# Designing a minibinder for a YgjP-like metallopeptidase protein

The target is a YgjP-like metallopeptidase domain-containing protein from Peptoniphilus, possibly a single domain of it.

Target sequence: MDIEINKKKIRSLRLRVEDGIIKVSAPRSMTNRVIKEFIKNNEEAIERLKREDERRGRYKNHLFGQKVNFTSEEELEKIYRRELQKVLDEIFPRYEALTGLSAKSYEIRKMKVRWGTCYPQRGDIKINLYLAARPLEQIEAVVLHELVHLKFFHHDKNFINECKKYMENYEEIERELKT

Starting binder sequence: MKIKVIKIETDKGYELQVLYDEETGEAYIALIDDDDIDADVELYLDKDGKLVGAKVFLYPRKR

The two are predicted to dock like this:
Amino acid sequence: MDIEINKKKIRSLRLRVEDGIIKVSAPRSMTNRVIKEFIKNNEEAIERLKREDERRGRYKNHLFGQKVNFTSEEELEKIYRRELQKVLDEIFPRYEALTGLSAKSYEIRKMKVRWGTCYPQRGDIKINLYLAARPLEQIEAVVLHELVHLKFFHHDKNFINECKKYMENYEEIERELKT
Amino acid sequence: MKIKVIKIETDKGYELQVLYDEETGEAYIALIDDDDIDADVELYLDKDGKLVGAKVFLYPRKR
């Protein structure tokens, strides 16, 4: 994987993976030796970022698993928010009825790392905007996952078994979301 | 061997590291895939230039 180093007037090194490239913004005083040592010492975190970047590339320019055309990223985000809201407004009530677990609220947010988050004490659920790129069954699995978090806090066997009660192939779909 | 690494784990699971080069006396803060925070560091050294402690100040990144 290619490494792009950009030395700037900044105080902190920042590393990300974008479009198949390791991108490093570094202080001007930091040598390439130190930067390469940092990369070597963080192979596991970088590998995680590489897999996340590959997943983004797999569904780049997709809506619900189908390739679509956009004129800009701003237009893409508007389409994602509109269309994802429409399917969440159908999916949430359906799974709430099936599970007997109901969110107080759900909303769409841009997230870097997660597909969703549950705040069980408040009953609030947040769904990642970029989940809109994924096939509908994956979106359903995320909604089910976050709803089950209203009652089960740990990702143990009880949590997984609860999800499987409502989605037979839950574990397969969850693996697809993380690859 | 001459670069000391202090990894700082927050309640939010941020990947923040303090890198200290004992040969040059230079320190750096490194952030992996975090765009939401920034940090400053204050190092505590002994008379031989060895790191004995650090104080890290975290604050929201200005966008």
């Amino acid at each position: 994987m290619d490494i792009e180093i950009n030395k700037k007037k900044i105080r902190s090194l920042r590393l990300r993976v974008e479009d198949g490239i390791i991108k490093v913004s570094a202080p001007r005083s930091m040598t390439n030796r130190v930067i390469k040592e940092f990369i070597k010492n963080n192979e596991e975190a970088i590998e995680r970022l590489k897999r996340e970047d590959e997943r983004r590339g797999r569904y780049k320019n997709h809506l619900f698993g189908q390739k679509v055309n956009f004129t800009s990223e701003e237009e893409l985000e508007k389409i994602y928010r509109r269309e994802l809201q429409k399917v969440l407004d159908e999916i949430f009530p359906r799974y709430e009825a099936l599970t007997g677990l109901s969110a107080k609220s759900y909303e769409i947010r841009k997230m870097k790392v997660r597909w969703g988050t549950c705040y069980p004490q408040r009953g609030d659920i947040k769904i990642n905007l970029y989940l809109a790129a994924r096939p509908l069954e994956q979106i359903e699995a995320v909604v089910l996952h976050e709803l089950v978090h209203l009652k089960f806090f740990h990702h143990d066997k009880n949590f997984i078994n609860e999800c499987k009660k409502y989605m037979e192939n839950y574990e397969e779909i969850e693996r697809e979301l993380k690859t | 061997m001459k670069i000391k690494v202090i990894k700082i784990e927050t309640d939010k699971g941020y990947e923040l590291q303090v890198l200290y080069d004992e040969e040059t006396g230079e320190a750096y803060i490194a952030l992996i895939d975090d765009d939401d925070i920034d940090a400053d560091v204050e190092l505590y050294l002994d008379k031989d230039g060895k790191l004995v402690g650090a104080k890290v100040f975290l604050y929201p990144r200005k966008r």

All structures and binding outcomes here come from computation, and none has been measured.

## The binder's strands and loops

Trial 1. What happens with I to L at binder position 3 and E to Y at position 26? I3 grazes target R33 and V34, while E26 has no lasting contact.

Result: The pair is predicted to weaken binding greatly, so the starting design remains the parent sequence. No reliable pose emerges, and the sparse original contacts do not explain why.

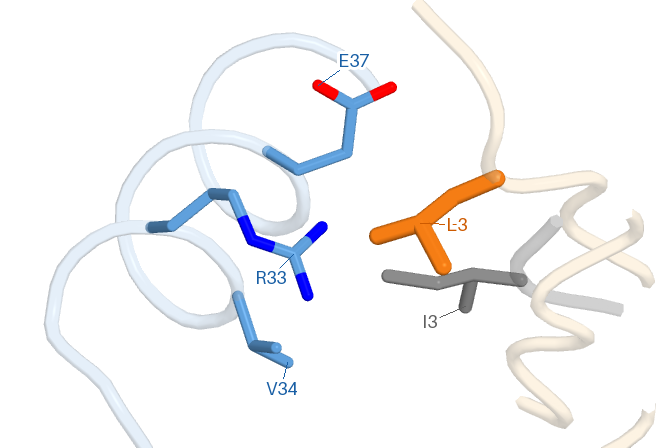
I to L at position 3, overlaid on the earlier pose near target R33, V34 and E37, with the old side chain gray, the new one orange and target residues blue. The close-ups each come from a single predicted structure, whose polar contacts are dashed; a bond that most other predictions lack is treated as absent in the text.

Trial 2. How does the binder fare with D to E at position 35 and R to Q at position 61? D35 forms a salt bridge with target K112, and R61 rests against target R14 despite their shared charge.

Result: Predicted binding weakens, and both mutations are dropped. The pose is uncertain, but the longer acid may fit poorly, or R61's packing may outweigh its repulsion.

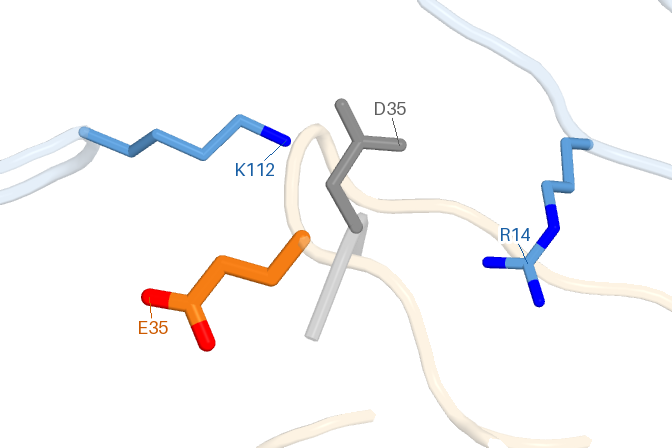
D to E at position 35, overlaid on the earlier pose near target R14 and K112.

Trial 3. What about I to Q at position 32 and I to K at position 37? I32 packs against target F38, N42 and A45, and I37's backbone hydrogen-bonds to target R14.

Result: These are predicted to weaken binding sharply and are discarded. With no dependable pose, one can only infer that glutamine is too polar beside target F38, or that lysine repels target R14.

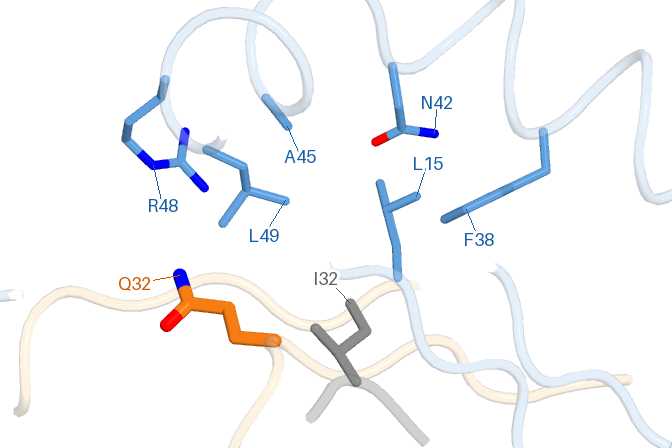
I to Q at position 32, with target L15, F38, N42 and L49.

Trial 4. What follows from I to V at position 32, D to N at position 40 and R to Q at position 61? I32 lies against target F38, D40 forms a salt bridge with target R11, and R61 touches target R14.

Result: Modelled binding is much weaker, and the parent sequence stands. The binder cannot be placed with confidence. Reduced hydrophobic bulk and a neutralized acid are both plausible causes.

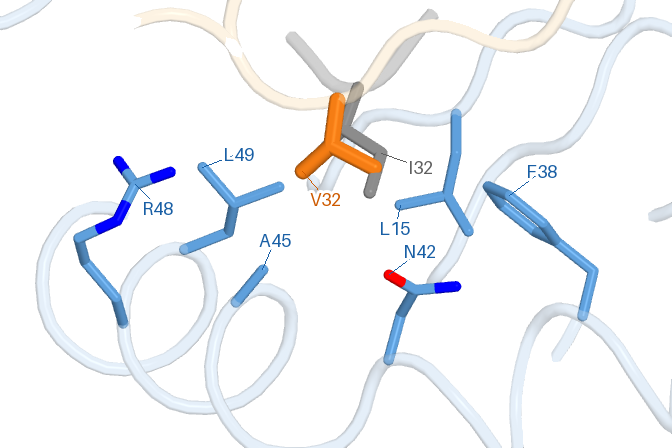
I to V at position 32, overlaid on the earlier pose near target L15, F38 and N42.

Trial 5. What of D to N at position 21, Y to W at position 28 and I to M at position 32? D21 pairs with target R33. Y28 touches target S29 and M30, hydrogen-bonding to the former's backbone, and I32 meets target F38.

Result: The set is predicted to weaken binding severely and is rejected, again without a trustworthy pose. Losing the salt bridge or isoleucine's branched shape could matter, but no mutation is isolated.

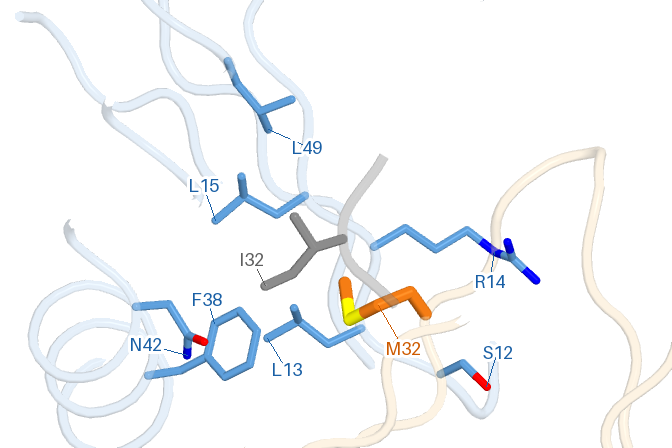
I to M at position 32, overlaid on the earlier pose near target L15, F38 and N42.

## The paired strand and its neighbours

Trial 6. What does L to F at position 31 do? L31 makes backbone hydrogen bonds with target L13 and L15 and packs against target R14.

Result: This mutation is predicted to strengthen binding and enters the parent sequence. F31 keeps those contacts and also reaches target S12. Its flat ring probably covers the target strand better, and aromatic rings pair well with arginine.

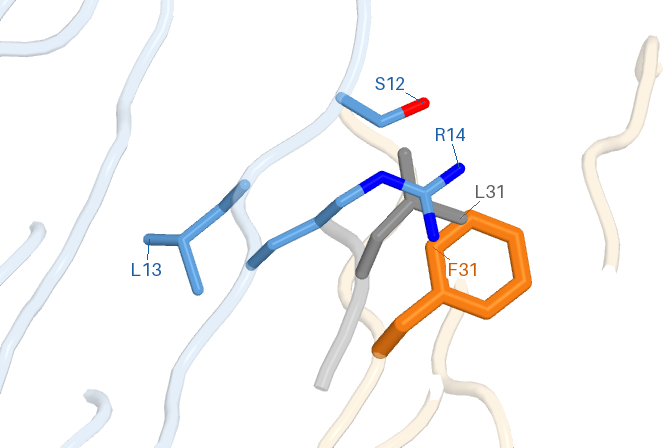
L to F at position 31, with target S12, L13 and R14.

Trial 7. How about V to I at position 5 with Y to W at position 28? V5 makes no regular contact, while Y28 touches target M30 and bonds to the backbone of target S29.

Result: Predicted binding strengthens, and both are carried forward. I5 reaches target N41. W28 packs against target P27, M30 and V34 and hydrogen-bonds to target S29. Binder K7 and D38 gain hydrogen bonds to target N41 and S12, respectively. Broader hydrophobic coverage probably helps, suggesting that tryptophan alone was not the problem in trial 5.

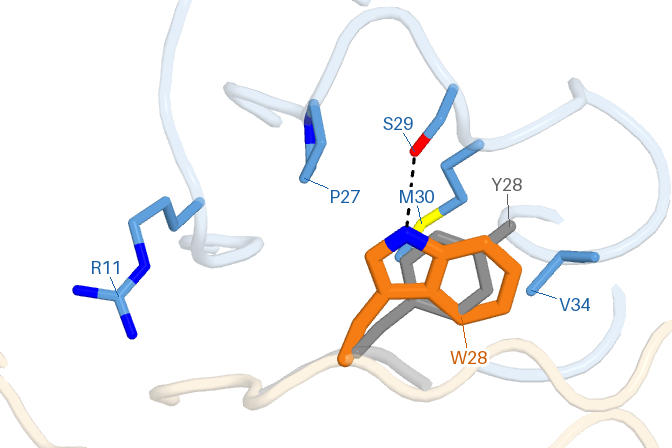
Y to W at position 28, with target P27, S29, M30 and V34.

Trial 8. What comes of I to V at position 3, E to K at position 26 and D to E at position 34? I3 now touches target E37, E26 brushes target S29, and D34's backbone bonds to target R14.

Result: Together they are predicted to strengthen binding, and all join the parent sequence. V3 touches both V34 and E37 on the target, E34 keeps the backbone bond, and K26 makes no sustained contact. Valine may fit the helix more snugly, though its share is unknown.

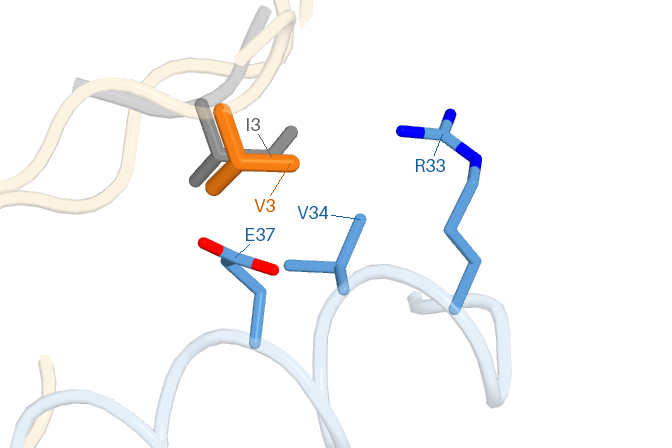
I to V at position 3, with target R33, V34 and E37.

Trial 9. And V to T at position 3, D to S at position 38 and A to Q at position 39? V3 packs against target V34 and E37. Binder D38 hydrogen-bonds to target S12 and forms a salt bridge with target R14, while A39 skims target R11.

Result: Expected binding falls steeply, so none is kept. T3 hydrogen-bonds to target E37 but leaves target V34, and neither S38 nor Q39 holds a contact. Binder K7, Y59 and R61 also lose contacts. Removing the acid beside target R14 is a likely contributor.

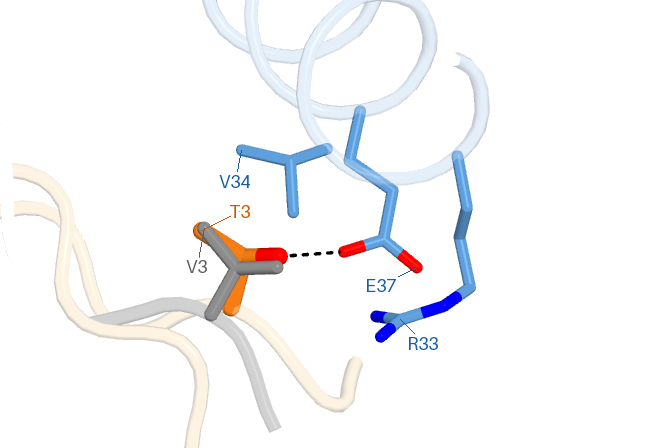
V to T at position 3, with the old binder overlaid on the new pose near target R33, V34 and E37.

## The periphery and target S12

Trial 10. What is the effect of D to K at position 11 and L to V at position 43? Neither original residue regularly touches the target.

Result: The pair is predicted to strengthen binding and is adopted. The new residues also stay clear of the target, so contacts do not explain the gain.

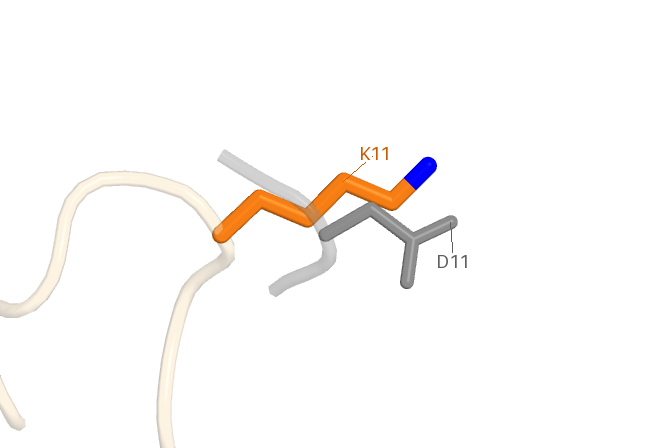
D to K at position 11, with no target residue near enough to show.

Trial 11. What about I to T at position 29? I29 makes a backbone hydrogen bond with target L13.

Result: Predicted binding is essentially unchanged, and the parent sequence keeps I29. T29 preserves the backbone bond and adds a hydrogen bond to target S12, while binder E15 gains a salt bridge with target R48. Such polar contacts may merely replace bonds to water.

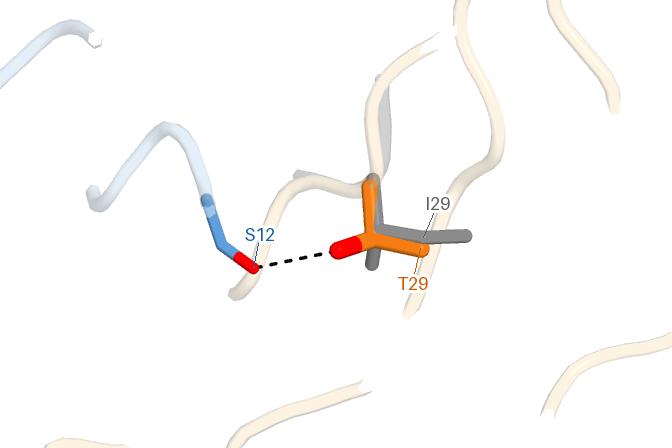
I to T at position 29, with target S12.

Trial 12. How does L to V at both positions 45 and 58 fare? Neither leucine has a persistent target contact.

Result: Binding is predicted to strengthen, and both valines enter the parent sequence. Neither engages the target. Valine favors strands and may steady the binder's sheet, but that is conjecture.

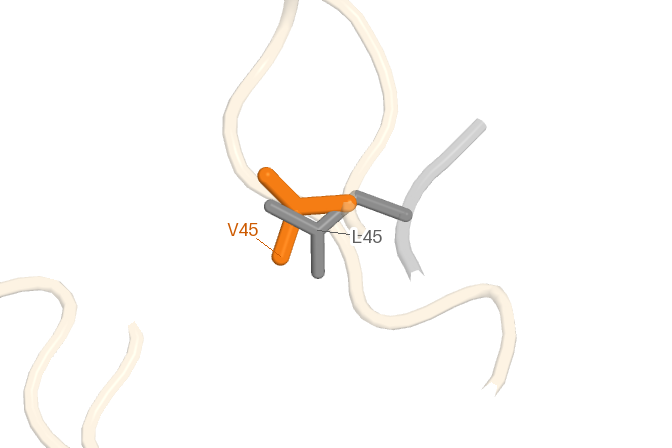
L to V at position 45, with no target residue near enough to show.

## Around target R14 and F38

Trial 13. What happens with K to R at position 7 and F to L at position 31? K7 bonds to the backbone of target N41, and F31 covers target S12 and R14.

Result: The combination is predicted to weaken binding greatly and is dropped. R7 adds a hydrogen bond to target N42. L31 retains the strand pairing but loses the ring's packing, and binder I37 and D38 lose hydrogen bonds. Trial 6 supports the missing ring as a cause.

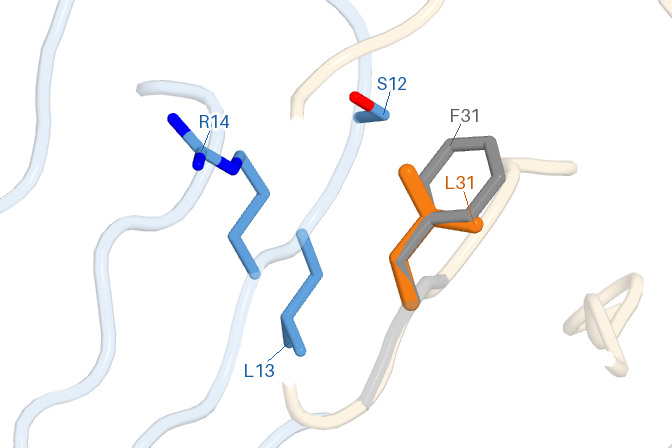
F to L at position 31, with target S12, L13 and R14.

Trial 14. What of F to Y at position 31 and D to P at position 35? F31 lies on target S12 and R14, and D35 only grazes the latter.

Result: Modelled binding is far weaker, and neither is kept. Y31 preserves the ring's contacts, while P35 holds none. Binder E34 gains a salt bridge with target R14, but the backbones of binder E34 and I37 release that arginine. Proline may distort the loop, although tyrosine cannot be cleared.

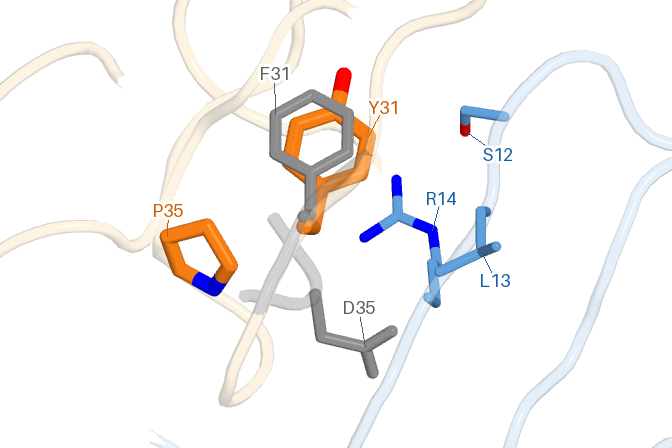
F to Y at position 31 and D to P at position 35, with target S12, L13 and R14.

Trial 15. What do Q to A at position 17 and I to V at position 32 do? Q17 touches target F38 and hydrogen-bonds to target N42. I32 packs against target L15, F38, N42 and L49.

Result: They are predicted to weaken binding, leaving the parent sequence as it is. A17 scarcely reaches target F38, and V32 keeps only that partner. The shorter side chains probably leave the patch underfilled.

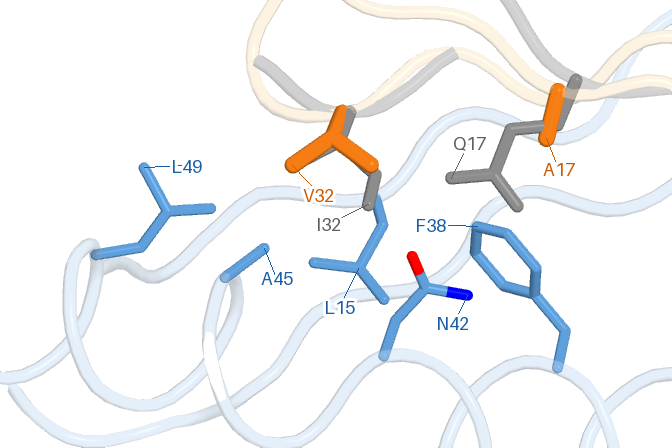
I to V at position 32 and Q to A at position 17, with target L15, F38, N42 and L49.

Trial 16. How about D to P at position 40? D40 forms a salt bridge with target R11.

Result: This mutation alone is predicted to weaken binding sharply and is rejected. The bridge disappears, and binder F31, E34 and I37 lose contact with target R14, though binder D36 pairs with it. Both the lost charge and a distorted strand may contribute.

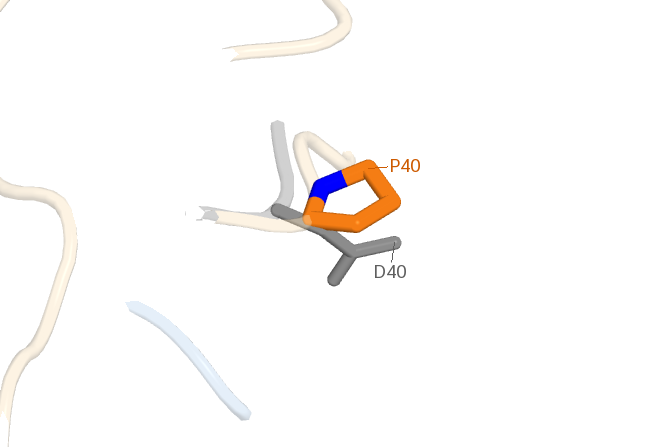
D to P at position 40, with the old binder overlaid on the new pose and no target residue near enough to show.

Trial 17. What follows from A to L at position 30 and R to E at position 61? A30 sits against target L13 and F38, and R61 against target R14.

Result: Predicted binding weakens greatly, and both are discarded. No credible pose is found. Leucine may crowd a tight site, or losing R61's packing may outweigh the more favorable charge.

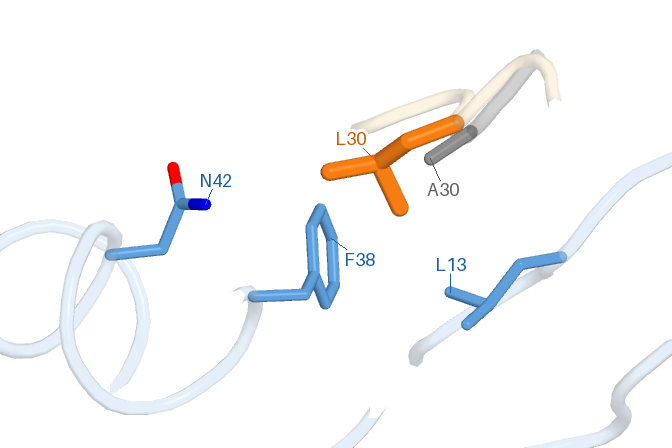
A to L at position 30, overlaid on the earlier pose near target L13, F38 and N42.

## What the target wants

The best design is the parent sequence from trial 12, with a confidently modelled interface and far stronger predicted binding than the start.

Final sequence: MKVKIIKIETKKGYELQVLYDEETGKAWIAFIDEDDIDADVEVYVDKDGKLVGAKVFVYPRKR

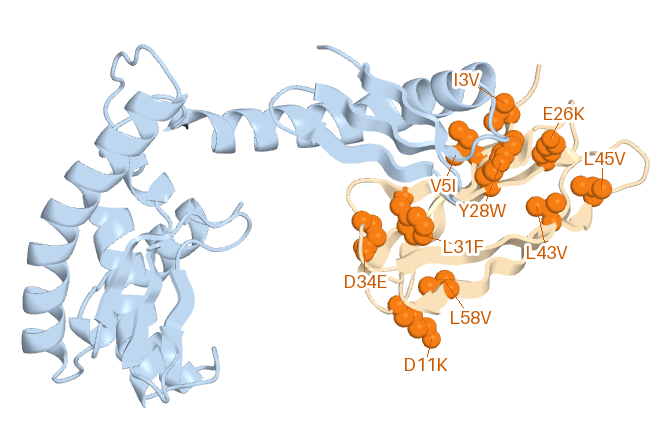
The final complex, with the target pale blue, the binder pale orange and side chains that differ from the start as orange spheres.

The predictions favor a binder whose backbone at positions 29, 31 and 33 pairs with target L13 and L15, with phenylalanine at 31 covering target S12 and R14. They also favor acids at binder positions 21, 38 and 40, facing target R33, R14 and R11 respectively.

Around target F38, the preferred binder residues are a small alanine at 30, isoleucine at 32 and glutamine at 17. Tryptophan at 28 covers target P27, M30 and V34, while valine at 3 and isoleucine at 5 line the helix. Most of these preferences come from combined mutations, so they are tentative.

The predictions argue against proline at 40 and possibly 35, neutralizing the interface acids, enlarging A30, and replacing I32 or R61. Extra hydrogen bonds alone bring no assured gain in predicted binding.